User: The target is sporulation protein YabP from a Clostridiales bacterium: MNTENIKEHSISLKDRSKAALSGILSIDGFDENNIVMRTCNGGLTIQGSGLHIDRFDSVTGDMTISGTVDAIVYFEVRKSGKKTLFGGKRG
The starting binder is a nanobody, numbered sequentially: QVQLVESGGGSVQAGGSLRLSCAASGNISSVKFMGWFRQAPGKEREGVAALITGDGKTYYADSVKGRFTVSLDNAKNTVYLQMNSLKPEDTALYYCAATRMQILTDYNIDLLMSYWGQGTQVTVSA

Predicted complex (target, then binder):
């Protein structure tokens, strides 16, 4: 983390093909059709085709994505998400 | 598009065994994660067992470790869940699920699943 708390989230999308994002805390999962992330302002899924994370700076929370963007979807993170399958470990 | 069809559910007494099957079809070549989830009435859906198709590593919820085994038959594109030493608390609707995503988190992984089966009921009597 940088010396400042990440406090704001934004998306700038150009031509449905290039996105610059801020306030990104982590990536939950990704493929060429979906990028699922956590932001300081909630969960976020970018949906599309040919999606690629060009850069993610986990210290600043800045990210750039390229591809064809079809949808930008925010979701609420479940607070009762006990991690029984992985036991709190990553495999 | 990927289709998942579960089978093998049923009723057994505590201590018994069942083997669930999940036949996968469609564009399955890029599926990276296959797993089993379950939901008992009035409870949230929870992960049970999973495998990573690329390296074959398997993962289990603490409540089923040592009793359940997940495996993959690549020739049949079928994932199995062998359930031994069944307990009444294992009673649930069991779902097969899969995704093409690279998974980087260990919680809320059900939100990352792209494909779900219809479920197969497992009932364990005391």
């Amino acid at each position: 983390m940088n010396t400042e708390n990440i406090k704001e989230h934004s998306i700038s999308l150009k031509d449905r093909s290039k996105a610059a994002l801020s306030g990104i805390l982590s990536i939950d999962g990704f493929d060429e059709n979906n990028i699922v992330m956590r932001t300081c302002n909630g969960g976020l899924t970018i949906q599309g085709s040919g999606l690629h994370i060009d850069r993610f700076d986990s210290v600043t929370g800045d990210m750039t994505i390229s591809g064809t963007v079809d949808a930008i979807v925010y979701f609420e993170v479940r607070k009762s998400g006990k991690k029984t399958l992985f036991g709190g470990k990553r495999g | 598009q990927v289709q998942l069809v579960e089978s093998g559910g049923g009723s057994v007494q505590a201590g018994g065994s069942l083997r669930l099957s999940c036949a996968a079809s469609g564009n399955i070549s890029s599926v990276k994660f296959m797993g089993w989830f379950r939901q008992a009435p009035g409870k949230e859906r929870e992960g049970v067992a999973a495998l990573i198709t690329g390296d074959g590593k398997t993962y289990y919820a603490d409540s089923v470790k040592g009793r359940f085994t997940v495996s993959l038959d690549n020739a049949k594109n079928t994932v199995y869940l062998q359930m031994n030493s069944l307990k009444p608390e294992d009673t649930a609707l069991y779902y097969c699920a899969a995704t093409r995503m690279q998974i980087l988190t260990d919680y809320n992984i059900d939100l990352l699943m792209s494909y779900w089966g219809q479920g197969t009921q497992v009932t364990v009597s005391a």
How does it sit?

Reply: All structures and binding effects here are computed, not measured. The binder's CDR3 runs along the target's strand from Ile27 to Asp31, with Gln102 and Leu104 making backbone hydrogen bonds to it. Binder Phe33, Tyr59 and Ile109 meet Phe86 in a target loop.

User: As a first step, does Thr105→Ile with Asp106→His enhance binding?

Reply: No, predicted binding falls. Ile105 still touches target Asp28, but His106 trades aspartate's contacts with target Gly88, Lys89 and Arg90 for a backbone bond to Leu85. Losing an acid beside this basic loop may hurt.

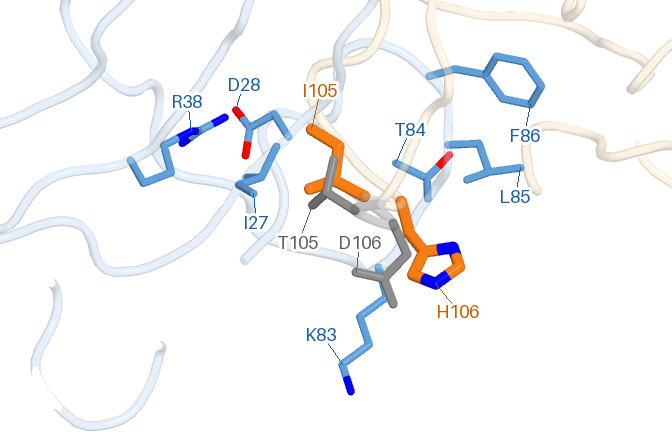
Thr105→Ile and Asp106→His near target Asp28 and Leu85, with old side chains gray, new ones orange and target residues blue. These views use one predicted model apiece and draw its polar contacts as dashes; the text follows the consensus of the predictions, so the two can differ.

User: Does Arg100→Asn with Met101→Tyr bind more tightly or more loosely than the incumbent?

Reply: Far more loosely, by prediction, and no reliable placement emerges. Arg100 only grazes target Asp31, whereas Met101 nestles against Gly29, Phe30, Asp31, Asn34 and Val36. A rigid ring may not fit where flexible methionine does.

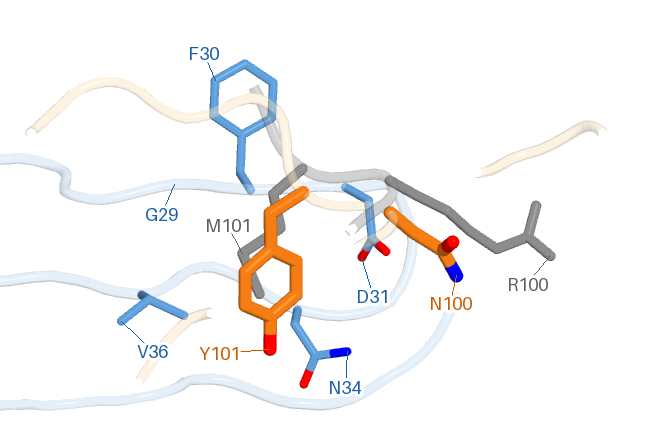
Arg100→Asn and Met101→Tyr near target Phe30, Asp31 and Val36.

User: Might Tyr59→Arg with Tyr107→Trp bind more poorly?

Reply: No, predicted binding is similar. Arg59 keeps tyrosine's contact with target Phe86, while Trp107 only brushes Lys83, where tyrosine rests. Binder Asp110 loses its salt bridge to target Arg78 at little apparent cost.

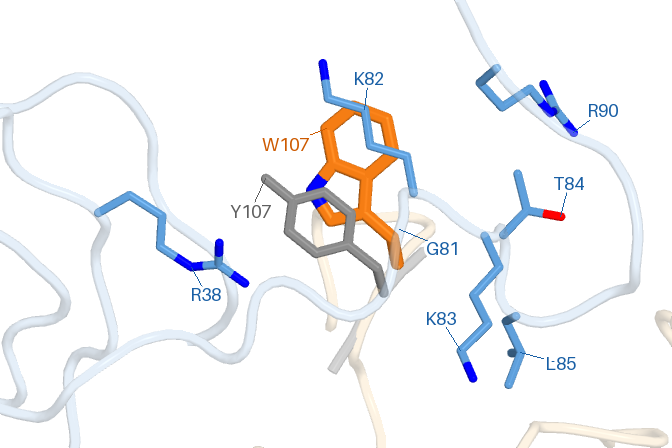
Tyr107→Trp near target Lys83, Thr84 and Leu85.

User: Does Thr105→Val with Asn108→Trp improve complementarity?

Reply: No, modelled binding worsens. Val105 stays against target Asp28, but Trp108 gives up asparagine's hydrogen bond to target Arg78 and finds no stable partner.

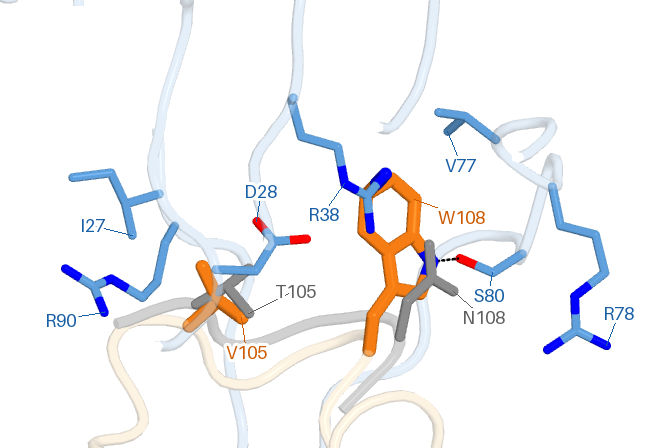
Thr105→Val and Asn108→Trp near target Asp28 and Arg78.

User: Would Phe33→Leu with Tyr107→Trp strengthen the grip?

Reply: No, it is expected to stay about level. Contact with target Phe86 thins, and Trp107 leaves Lys83. A new salt bridge from binder Arg100 to target Asp31 may offset the lost bonds to Arg78.

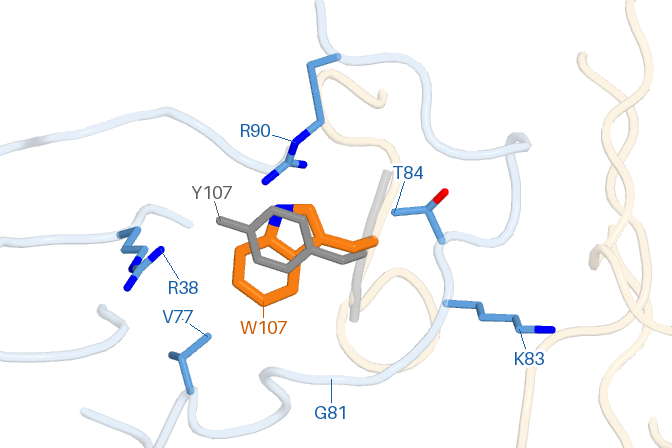
Tyr107→Trp near target Arg38, Lys83 and Thr84.

User: Does Leu104→Ile with Leu111→Ile enhance binding?

Reply: No, predicted binding drops. Ile104 still covers target Ile27 and Phe30 but loses a backbone bond to Arg90, and Ile111 stays on Phe75. Branching nearer the backbone may fit less well, as binder Met101 also slips off target Gly29.

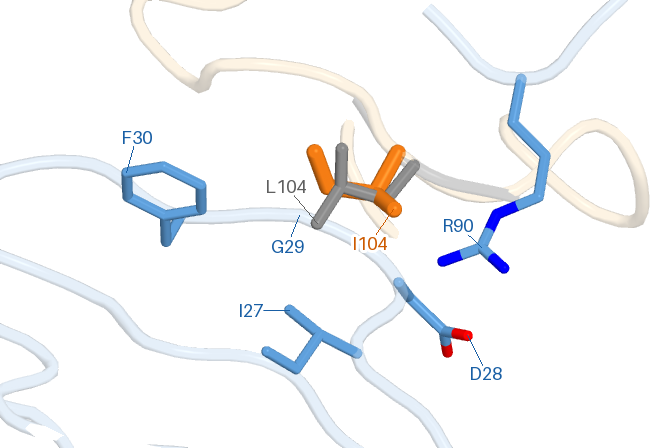
Leu104→Ile near target Ile27, Phe30 and Arg90.

User: Is Asp106→Gly with Ile109→Thr tighter or looser?

Reply: Looser, in the prediction. Gly106 swaps the contacts from target Gly88 to Arg90 for a backbone bond to Leu85, and the smaller, polar Thr109 lets go of Phe86. Either loss could matter.

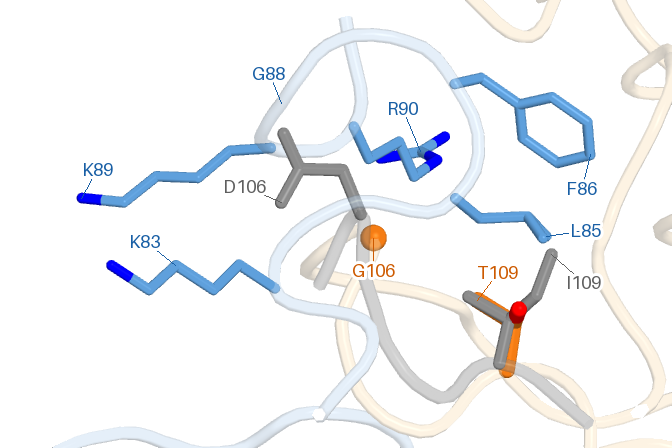
Asp106→Gly and Ile109→Thr near target Leu85, Phe86 and Lys89.

User: Might Tyr59→Thr with Leu104→Ala bind more poorly?

Reply: Yes, poorer binding is expected. Thr59 still reaches target Phe86. Ala104 keeps its backbone bond to Asp28 but is too short to cover Ile27 and Phe30, the likelier cause.

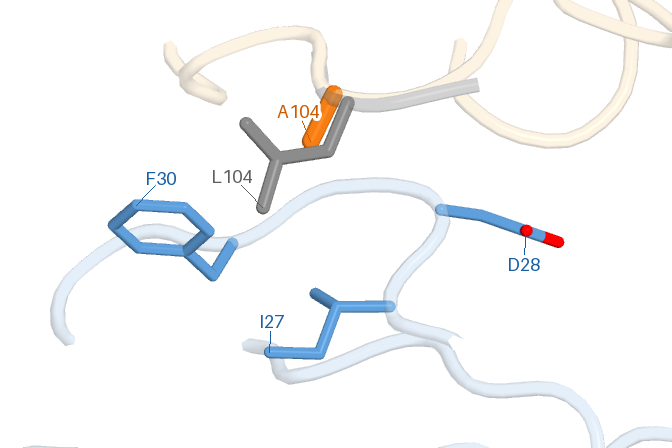
Leu104→Ala near target Ile27, Asp28 and Phe30.

User: Does Arg100→Met with Thr105→Tyr improve the fit?

Reply: No, computed binding worsens. Position 100 still grazes target Asp31. Tyr105 adds a backbone bond to Asp28 and reaches Lys89, but the binder's bonds to target Arg78 vanish. The ring may displace its neighbours.

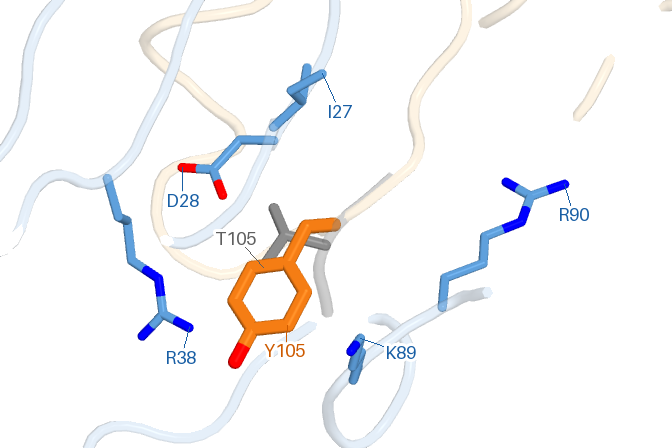
Thr105→Tyr near target Asp28 and Lys89.

User: Would Asp106→Glu with Ile109→Val strengthen the grip?

Reply: No, predicted binding barely moves. Glu106 trades aspartate's contacts for a backbone bond to target Phe86, and Val109 keeps Phe86 while losing Leu85. Preserving charge and hydrophobicity may be enough.

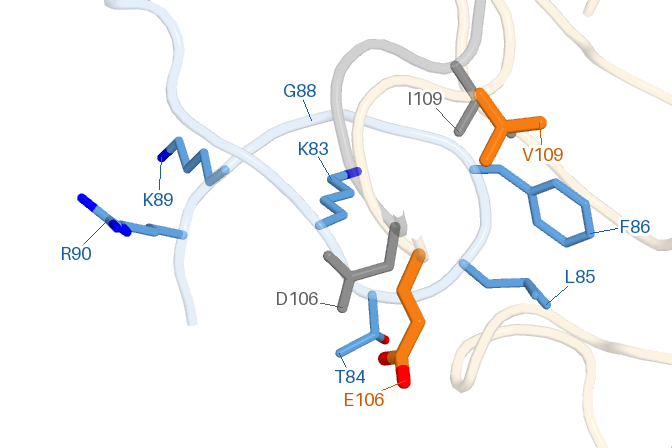
Asp106→Glu and Ile109→Val near target Leu85, Phe86 and Lys89.

User: Does Tyr59→Leu with Tyr107→Thr enhance binding?

Reply: Yes, predicted binding improves, and this becomes the incumbent. Leu59 keeps target Phe86 but drops Gly91, while Thr107 leaves Lys83 and skims Arg38 and Phe86. These contacts don't explain the gain.

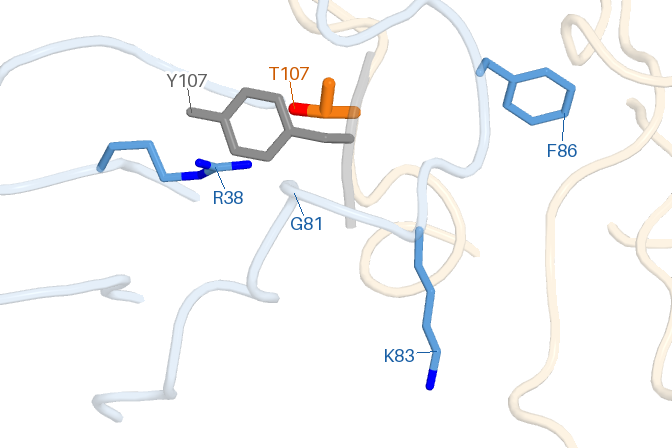
Tyr107→Thr near target Arg38, Lys83 and Phe86.

User: Is Leu104→Ile with Asn108→Tyr tighter or looser than that incumbent?

Reply: Looser, as modelled. Where asparagine leans on target Arg78, Tyr108 adds hydrogen bonds to the backbone of Arg78 and Ser80. Ile104 keeps leucine's contacts, so the decline is unexplained, though that mutation features in an earlier loss too.

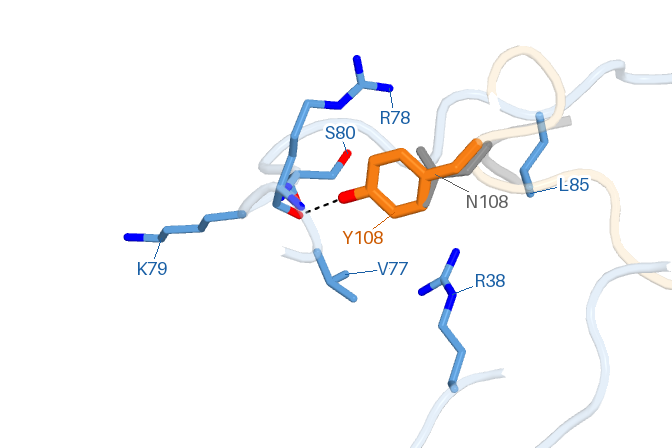
Asn108→Tyr near target Val77, Arg78 and Ser80.

User: Might Asn108→Pro with Ile109→Val bind more poorly?

Reply: Yes, that is the prediction. Pro108 moves from target Arg78 to Phe86, Val109 loses Phe86, and binder Asp110's salt bridge breaks. Since valine is tolerated earlier, proline's rigid backbone is the likelier problem.

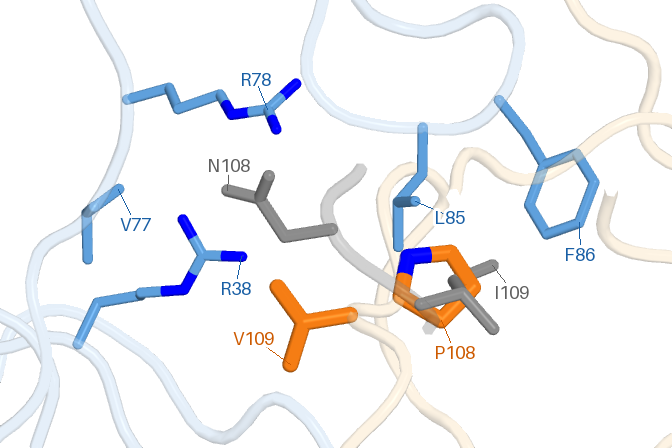
Asn108→Pro and Ile109→Val near target Arg78 and Phe86.

User: Does Leu59→Gly with Asn108→Leu improve complementarity?

Reply: Yes, modelled binding improves, giving a new incumbent. The binder shifts, and Leu108 lies against target Arg38 and Phe75 instead of Arg78. Gly59 hardly touches target Phe86 but may make room: binder Ile52 now meets Phe86, and binder Tyr60 pairs backbones with Leu85.

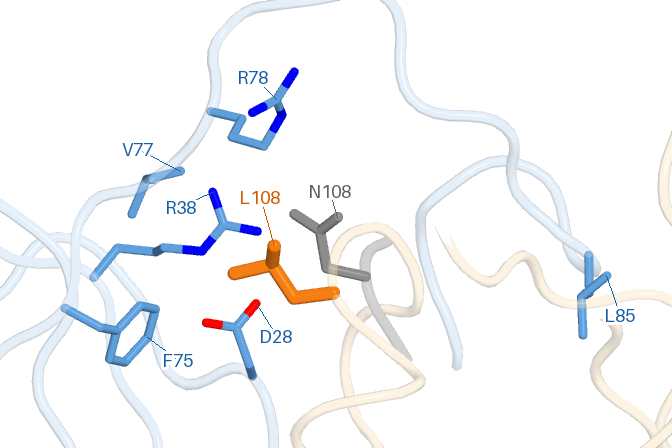
Asn108→Leu near target Arg38, Phe75 and Arg78.

User: Would Phe33→Leu with Thr105→Ser strengthen the grip?

Reply: Yes, a stronger grip is predicted, and both mutations carry forward. Leu33 stays on target Phe86. Ser105 keeps the backbone bond to Asp28 but loses threonine's additional hydrogen bond. Smaller side chains may seat the binder better, as its Met101 regains target Gly29.

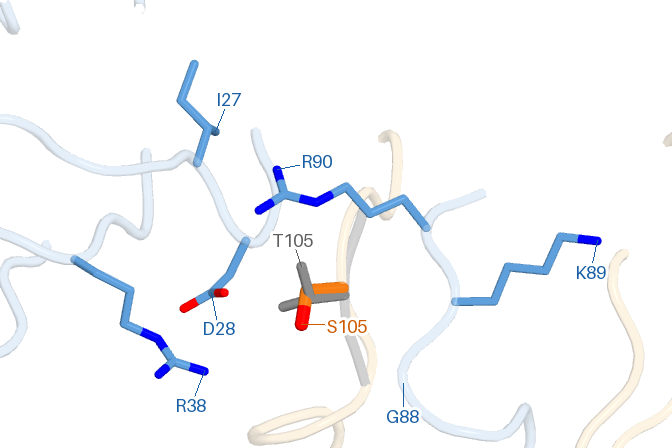
Thr105→Ser near target Ile27 and Asp28.

User: Does Ser105→Gly with Asp106→Ser enhance binding?

Reply: No, predicted binding declines. Gly105 keeps only the backbone bond to target Asp28, and Ser106 loses aspartate's packing against Phe86 and its bond to Gly88. Binder Leu108 also leaves target Arg38 and Phe75, suggesting a loosened CDR3.

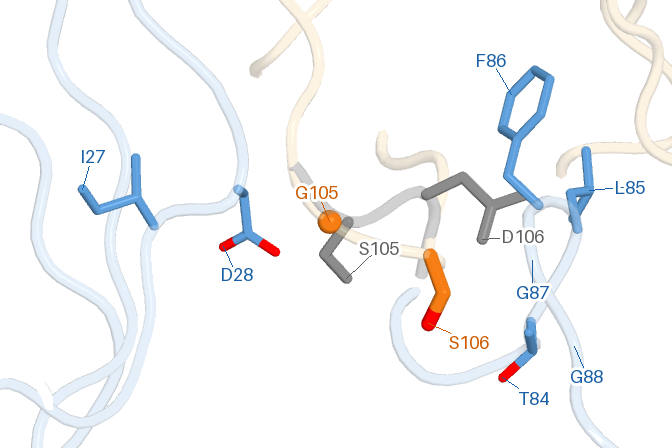
Ser105→Gly and Asp106→Ser near target Asp28, Phe86 and Gly88.

User: Which design is best overall?

Reply: The incumbent, carrying Phe33→Leu, Tyr59→Gly, Thr105→Ser, Tyr107→Thr and Asn108→Leu. It is predicted to bind far better than the start, with a confidently modelled interface.
Its sequence is: QVQLVESGGGSVQAGGSLRLSCAASGNISSVKLMGWFRQAPGKEREGVAALITGDGKTGYADSVKGRFTVSLDNAKNTVYLQMNSLKPEDTALYYCAATRMQILSDTLIDLLMSYWGQGTQVTVSA

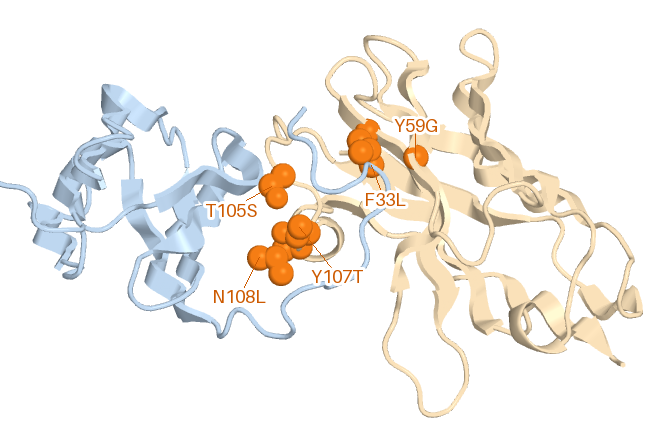
The final complex, with the target pale blue, the binder pale orange and side chains that differ from the start as orange spheres.

User: What does this target want from a binder?

Reply: Every step pairs two mutations, so individual preferences are inferences. The predictions favor a CDR3 that pairs backbones with target Asp28 and Phe30 through binder positions 102, 104 and 105. They favor flexible Met101 against target Gly29 to Val36, Leu104 over Ile27 and Phe30, and leucines at 108 and 111 on Phe75.

Binder position 105 does best with small, polar serine, and 106 with an acid, whose aspartate form bonds to the target's loop backbone. Thr107 hydrogen-bonds to target Arg38. Target Phe86 is best enclosed by binder Leu33, Ala50, Ile52 and Lys57, with glycine at 59.

The predictions argue most strongly against Asn100 with Tyr101. They also disfavor isoleucine or alanine at 104, hydrophobic residues or glycine at 105, losing the acid at 106, and aromatics or proline at 108.